Nanobody variants against a Paenibacillus OsmC family protein

The target, an OsmC family protein from Paenibacillus: MQVHVKEMKPHEWIGSCGNNQIMIRQQADSSGSATLNRPLDLWMMSLAFAVAESIRSYATEKAWDLQSLQVDAVDEVSDQGKLLYVTFHITAAGLQKEERDEVFSAVRTTCTLLRLVNKEIEMYFADRLANE

The starting nanobody, numbered sequentially like the target: QVQLQESGGGLVQAGGSLRVSCAASGRTFSIRVTAWFRQAPGKEREFLAAMPRRGPPFYGDSVRGRFTISRDYAKNSVDLQLDGLRPEDTAVYYCAAVDSRFFSHYEGDWDYWGQGTQVTVSS

Co-folded model of the target and the binder:
């Protein structure tokens, strides 16, 4: 598998893999709102996607009625910028409590991308917080 | 190979405070995360807080601002300070531990459990 990152102009990059592309911008918009500026943000997004994909795949294999799924990854960083742990907030509609318990337990062994993360980094999996 | 023992439960009046302690013995060097849960009569076990070996603690939503988890190095224990207690906080409080960097609020993710300590809050 080959991925490419090409600089298009200052602070703008195109990432590509096969026929898929993403725009990578390193500059806040004129409102000062945060944008996708750092490699760490892309890395966190890839972990959130891996978790979501693992949950979807597991639910499909079990023939469960997973109606919607969202994963939000939040990092905790030390005063010196060292990543300490990651929290995955998971919103999964359509699963019964027992089904959610089962897949949340299974993700720690079925999600292979998480196993590439440094073993010093803890990973907390939390049920979604409604209305937050 | 790891044994957990809770202590410090008891009877307390509403609005009061209590500190419960979790002592570990055996192969304690393998413990990555220690947590507190509770179980009220007729309910499932509820996650309260976790103390990783490194980094800040985690807290469950149900106890926001009232409970504080900490490590007591003198007693070599993980303690939960229960403040602003209400009758609905009446439960058996359990210590749990895991030797995994993956953990969650689900009780099935935790490998080691104590016997529990009863906390009763009178009105």
């Amino acid at each position: 598998m080959q991925v490419h990152v090409k600089e298009m102009k200052p602070h703008e990059w195109i990432g590509s893999c096969g026929n898929n592309q993403i725009m990578i911008r390193q500059q806040a918009d004129s409102s000062g709102s945060a944008t996708l500026n750092r490699p760490l943000d892309l890395w966190m997004m890839s972990l959130a996607f891996a978790v979501a994909e693992s949950i979807r795949s597991y639910a499909t294999e079990k023939a469960w009625d997973l109606q919607s799924l969202q994963v939000d990854a939040v990092d905790e960083v030390s005063d010196q910028g060292k990543l300490l742990y990651v929290t995955f907030h998971i919103t999964a509609a359509g699963l019964q409590k027992e089904e959610r318990d089962e897949v949340f337990s299974a993700v720690r062994t079925t999600c292979t991308l998480l196993r590439l993360v440094n073993k010093e980094i803890e990973m907390y999996f939390a049920d979604r917080l409604a209305n937050e | 190979q790891v044994q957990l023992q809770e202590s410090g439960g008891g009877l307390v009046q509403a609005g009061g405070s209590l500190r419960v302690s979790c002592a570990a013995s055996g192969r304690t060097f393998s413990i990555r995360v220690t947590a507190w849960f509770r179980q009220a009569p007729g309910k499932e076990r509820e996650f309260l807080a976790a103390m990783p070996r490194r980094g800040p603690p985690f807290y469950g939503d149900s106890v926001r601002g009232r409970f504080t988890i900490s490590r007591d190095y003198a007693k070599n224990s993980v303690d939960l300070q229960l403040d602003g207690l209400r009758p609905e906080d009446t439960a058996v409080y359990y210590c749990a531990a895991v030797d995994s960097r993956f953990f969650s609020h689900y009780e099935g993710d935790w490998d080691y459990w104590g016997q529990g300590t009863q906390v009763t809050v009178s009105s």

The structures here are computed rather than measured, so every effect on binding is a prediction.

The first variant is R101W. The binder's R101, in CDR3, hydrogen bonds to the backbone of target L114, R115, V117 and N118, packs against K119 and E122, and pairs main chain to main chain with M123. When the tryptophan is modeled, the complex is destabilized. No reliable pose emerges, perhaps because a rigid indole cannot follow arginine into this loop and reach its carbonyls.

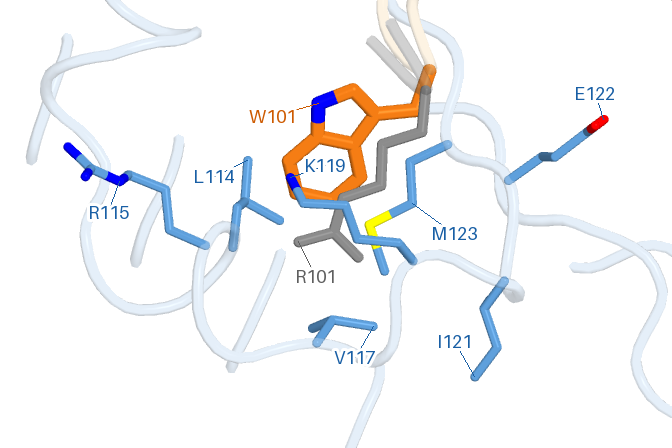
R101W, with the old side chain in gray, the new one in orange, and target residues including L114, V117 and K119 in blue. Here and below, any dashes link polar atoms that lie close in one sampled model; the text follows the consensus of the predictions, so the two can differ.

P56I/R101D changes the same arginine along with a CDR2 proline that rests on target E76 and Y85. Predicted binding falls below the parent's, again without a trustworthy pose. A short carboxylate is a poor partner for backbone carbonyls, though the proline's loss may also contribute.

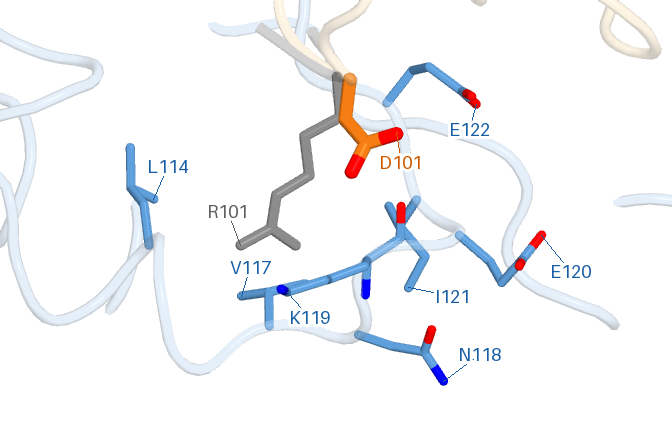
R101D laid onto the parent's pose, near target V117, K119 and E122.

R101L puts a leucine where the arginine meets the target's 114–119 backbone. The computed binding is weaker, and the placement is uncertain. Leucine's side chain cannot hydrogen bond, so hydrophobic bulk alone seems insufficient here.

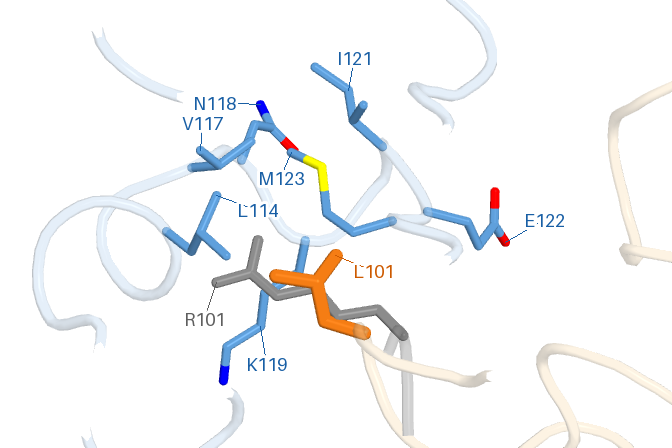
R101L beside target L114, K119 and E122.

F58L changes a CDR2 phenylalanine that packs against target Y124. In the model the complex is stabilized, and this variant becomes the parent. Leucine keeps Y124 and also reaches Y85, suggesting that a smaller, branched side chain fits better between these tyrosines.

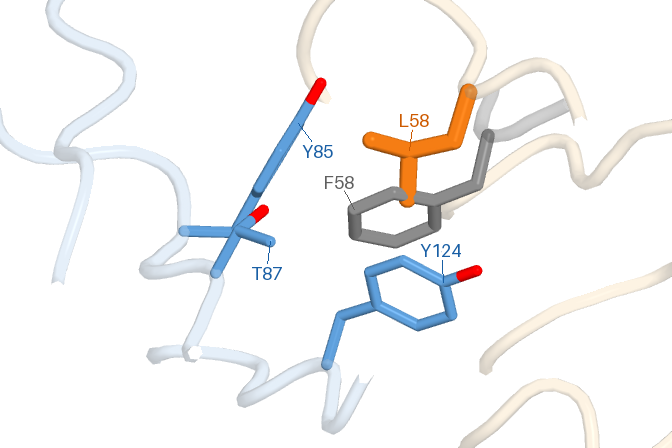
F58L with target Y85, T87 and Y124.

F103P/H105F alters two CDR3 residues. F103 packs on target M123 and Y124 and pairs with the backbone of M123 and F125, while H105 now touches and hydrogen bonds to Y124. Binding is predicted to drop, and the pose is unresolved. Proline has no amide hydrogen for strand pairing and phenylalanine cannot keep the histidine's hydrogen bond, so either could be responsible.

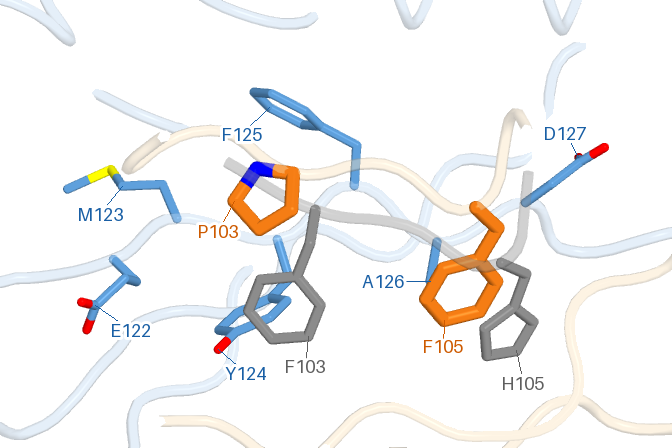
F103P/H105F along the target strand from E122 to D127.

F102M/H105N changes that histidine together with F102, which sits against target R108, L114, M123 and F125. Predicted binding improves, and both changes carry forward. Methionine keeps the same neighbors. N105 packs on Y124 and A126, pairs with the F125 main chain and hydrogen bonds to the D127 backbone, while binder R53 gains a backbone hydrogen bond to target E122. Longer strand pairing plausibly helps, but this variant cannot divide the credit.

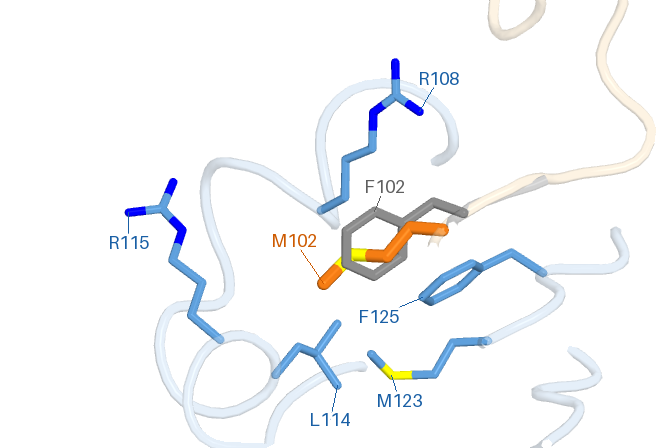
F102M among target R108, L114, M123 and F125.

Next is R101H/F103Y. In this parent R101 bonds to the backbone of target L114 and V117, and F103 lies along M123 and Y124. The modeled complex is stabilized, making this the new parent. H101 gives up the loop hydrogen bonds but keeps the K119 and E122 packing and the M123 pairing. Y103 retains its strand pairing and adds a hydrogen bond to E122, which loses its salt bridge to binder R32. The new hydroxyl may offset those losses. Arginine is evidently replaceable in this setting, perhaps because histidine is compact, polar and not acidic.

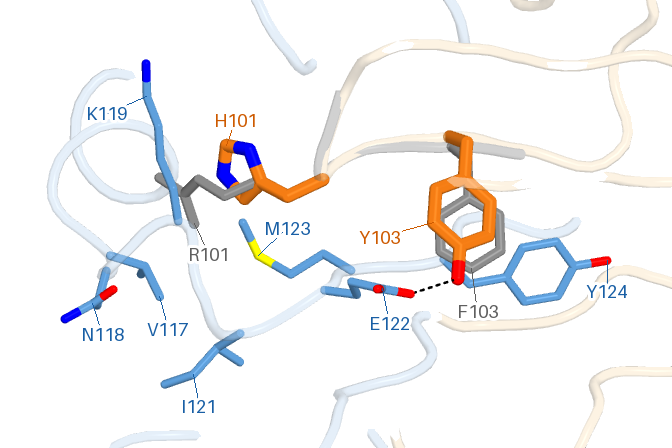
R101H/F103Y near target K119, E122, M123 and Y124.

P52D replaces a CDR2 proline that packs on target Y85. Expected binding is down from the parent. The aspartate lies against target E122, like charge beside like, and binder R53 loses its bond to that glutamate. Binder P56 shifts toward target L84, losing its E76 contact and its hydrogen bond to Y85. Repulsion and a rearranged loop probably both count.

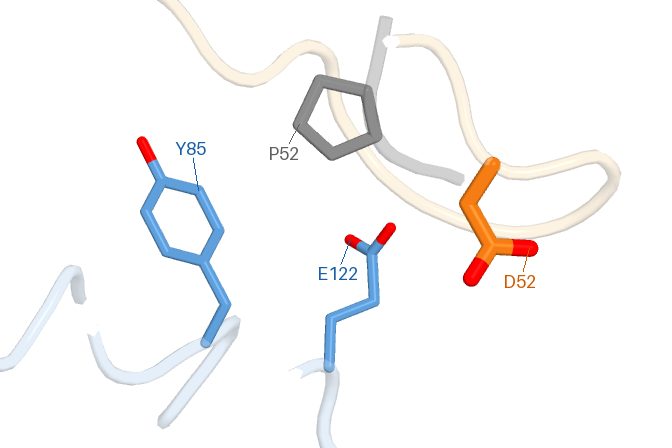
P52D with target Y85 and E122.

H101D/S104E introduces acids at the histidine that touches target K119 and E122 and the serine that touches F125. The prediction is much weaker binding, with no dependable pose. Position 101 adjoins E122, so repulsion is plausible, though the glutamate at 104 could be just as costly.

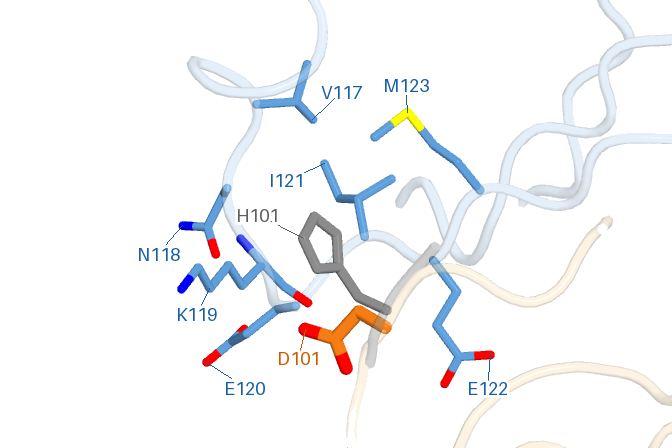
H101D laid onto the parent's pose, near target K119, E120 and E122.

P52Q/N105L changes the proline on target Y85 and the asparagine that lies along Y124, F125 and A126. When modeled, the complex is strongly destabilized. Q52 only grazes Y124, and L105 keeps Y124 but loses A126 and the F125 pairing. Binder R53 gains a salt bridge to E122 and M102 a backbone bond to R108, but framework E44 loses its salt bridge to target K97 and F47 leaves Y124. The whole binder seems to sit differently.

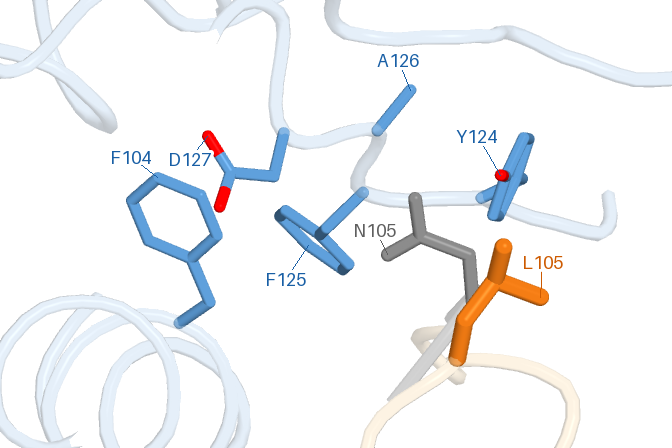
N105L beside target Y124, F125 and A126.

P52F/G55P pairs another change to that proline with one at a CDR2 glycine that skims target L84 and Y85. Predicted binding drops sharply. F52 still packs on Y85 and P55 brushes L84, but binder L58 loses Y85, and both H101 and R53 lose contacts with E122, even as R32 regains its salt bridge there. Added bulk and a stiffened turn may distort CDR2.

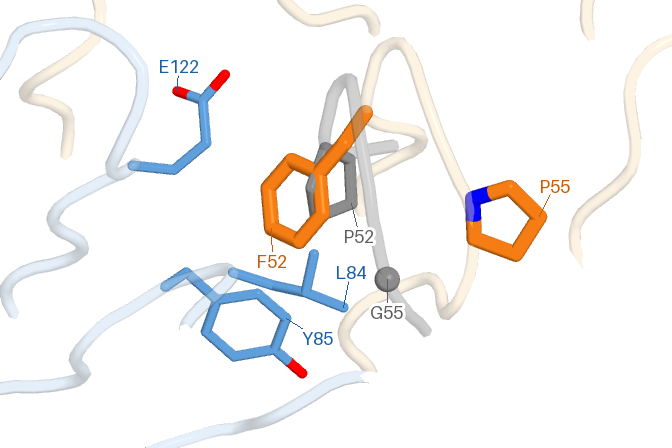
P52F/G55P near target L84, Y85 and E122.

M102F restores the original phenylalanine where methionine meets target R108, L114, M123 and F125. The computed binding is weaker than the parent's. The neighbors are unchanged, and binder R54 even gains a bond to the target L83 backbone, so the contacts do not explain it. This single change does show a preference for methionine in this background, possibly for its flexibility.

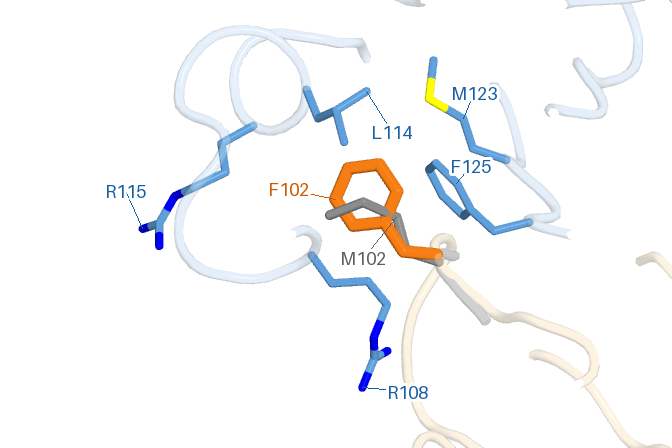
M102F among target R108, L114, M123 and F125.

P52Y/H101E changes the proline on target Y85 and the histidine against K119 and E122. The complex is predicted to be much less stable, and no convincing pose is found. An acid beside E122 and a large ring in CDR2 are both suspects.

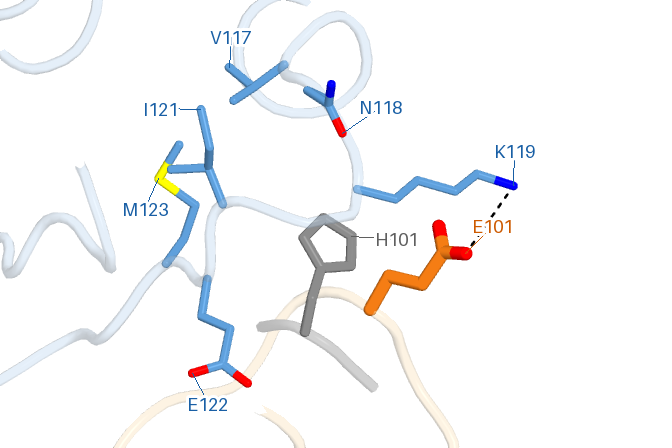
H101E near target K119, E122 and M123.

R32E/S104Y changes a CDR1 arginine that bonds to the target K119 backbone, along with the serine on F125. Modeled binding falls steeply. Y104 hydrogen bonds to target D101 and packs on F104, S105 and F125, yet E32 loses the K119 bond and hardly reaches E122. Binder F47 and P52 come off their target tyrosines, and Y103 loses its bond to E122. The large ring may lever the binder away, or the charge reversal may be the problem.

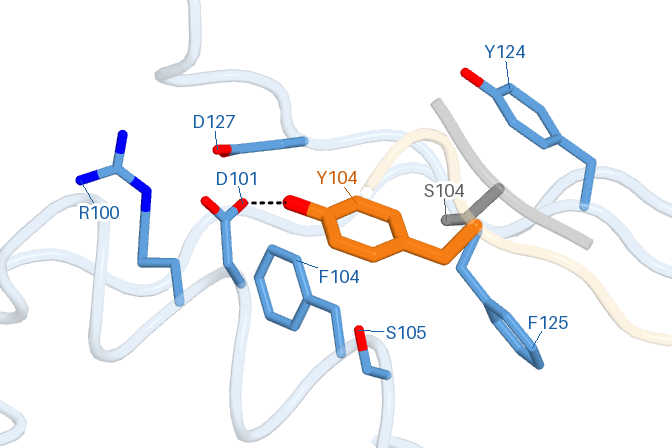
S104Y with target D101, F104, S105 and F125.

R54S/L58Y alters two CDR2 residues. R54 packs on target L84 and bonds to the E120 backbone, though it lies near the like-charged K82, and L58 spans Y85 and Y124. Binding is predicted to be greatly weakened. S54 merely brushes E122, and Y58 touches only Y124, as phenylalanine did. Binder R32 recovers its salt bridge, but P52 loses its packing on Y85, and R53 and P56 lose backbone hydrogen bonds. Any relief from K82 seems outweighed by a looser CDR2.

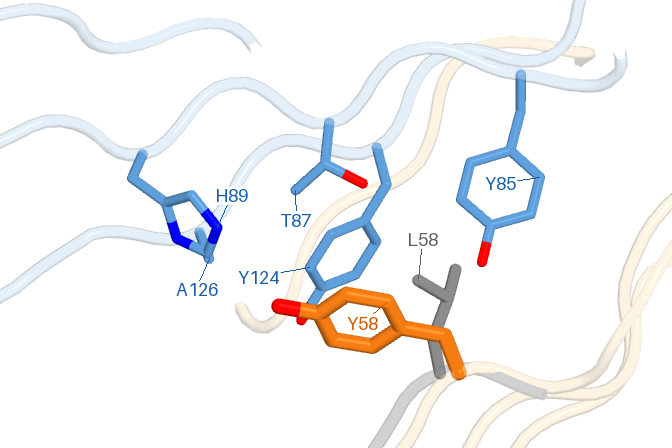
L58Y with target Y85, T87 and Y124.

N105L/Y106N changes the asparagine paired with target F125 and the tyrosine resting on target D101. In the model the complex is greatly destabilized, with no clear placement. Leucine at 105 again accompanies a large loss, hinting that a polar residue suits it, although it is never tested alone.

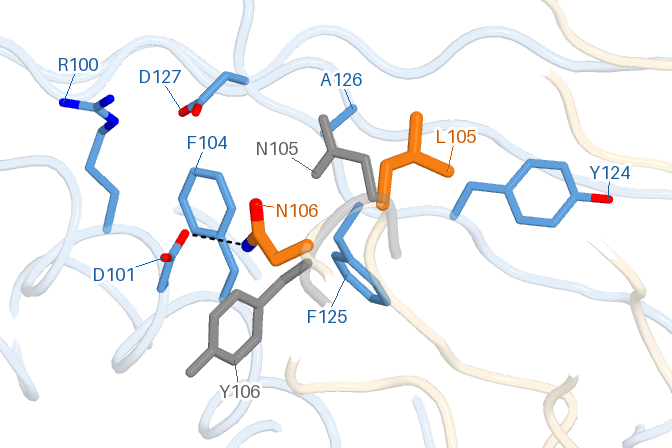
N105L/Y106N near target D101, Y124 and F125.

The best design overall carries F58L/R101H/F102M/F103Y/H105N. It is predicted to bind far better than the start, with moderate confidence in the interface.

Its sequence: QVQLQESGGGLVQAGGSLRVSCAASGRTFSIRVTAWFRQAPGKEREFLAAMPRRGPPLYGDSVRGRFTISRDYAKNSVDLQLDGLRPEDTAVYYCAAVDSHMYSNYEGDWDYWGQGTQVTVSS

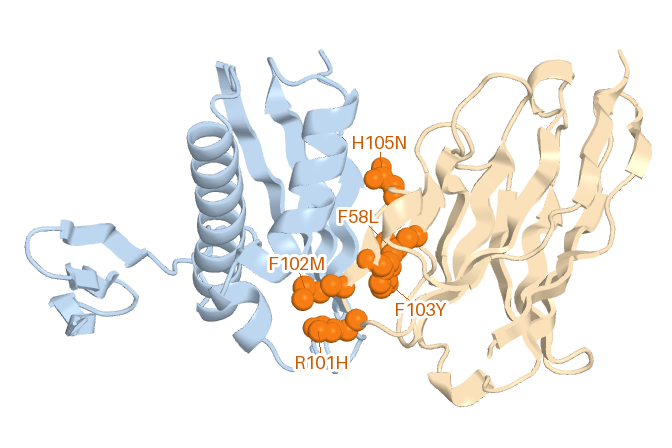
The final complex, with the target pale blue, the binder pale orange and the side chains that differ from the start as orange spheres.

The predictions favor a CDR3 that pairs with the target's E122–F125 strand through binder positions 101, 103 and 105. They favor histidine or arginine at 101, methionine at 102 against target L114, M123 and F125, tyrosine at 103 within reach of E122, and asparagine at 105. In CDR2 they favor proline at 52 and leucine at 58 against target Y85, with the leucine also meeting Y124. The best design keeps binder R32, R54, P56, S104 and Y106, none of which is changed alone, plus salt bridges from E44 and D109 to target K97 and R108.

The models argue against acids near target E122, tryptophan or leucine at binder 101, and phenylalanine at 58 or 102. Proline at 103, hydrophobic residues at 105 and large side chains at 52 or 104 also look unfavorable, though that evidence comes only from paired changes.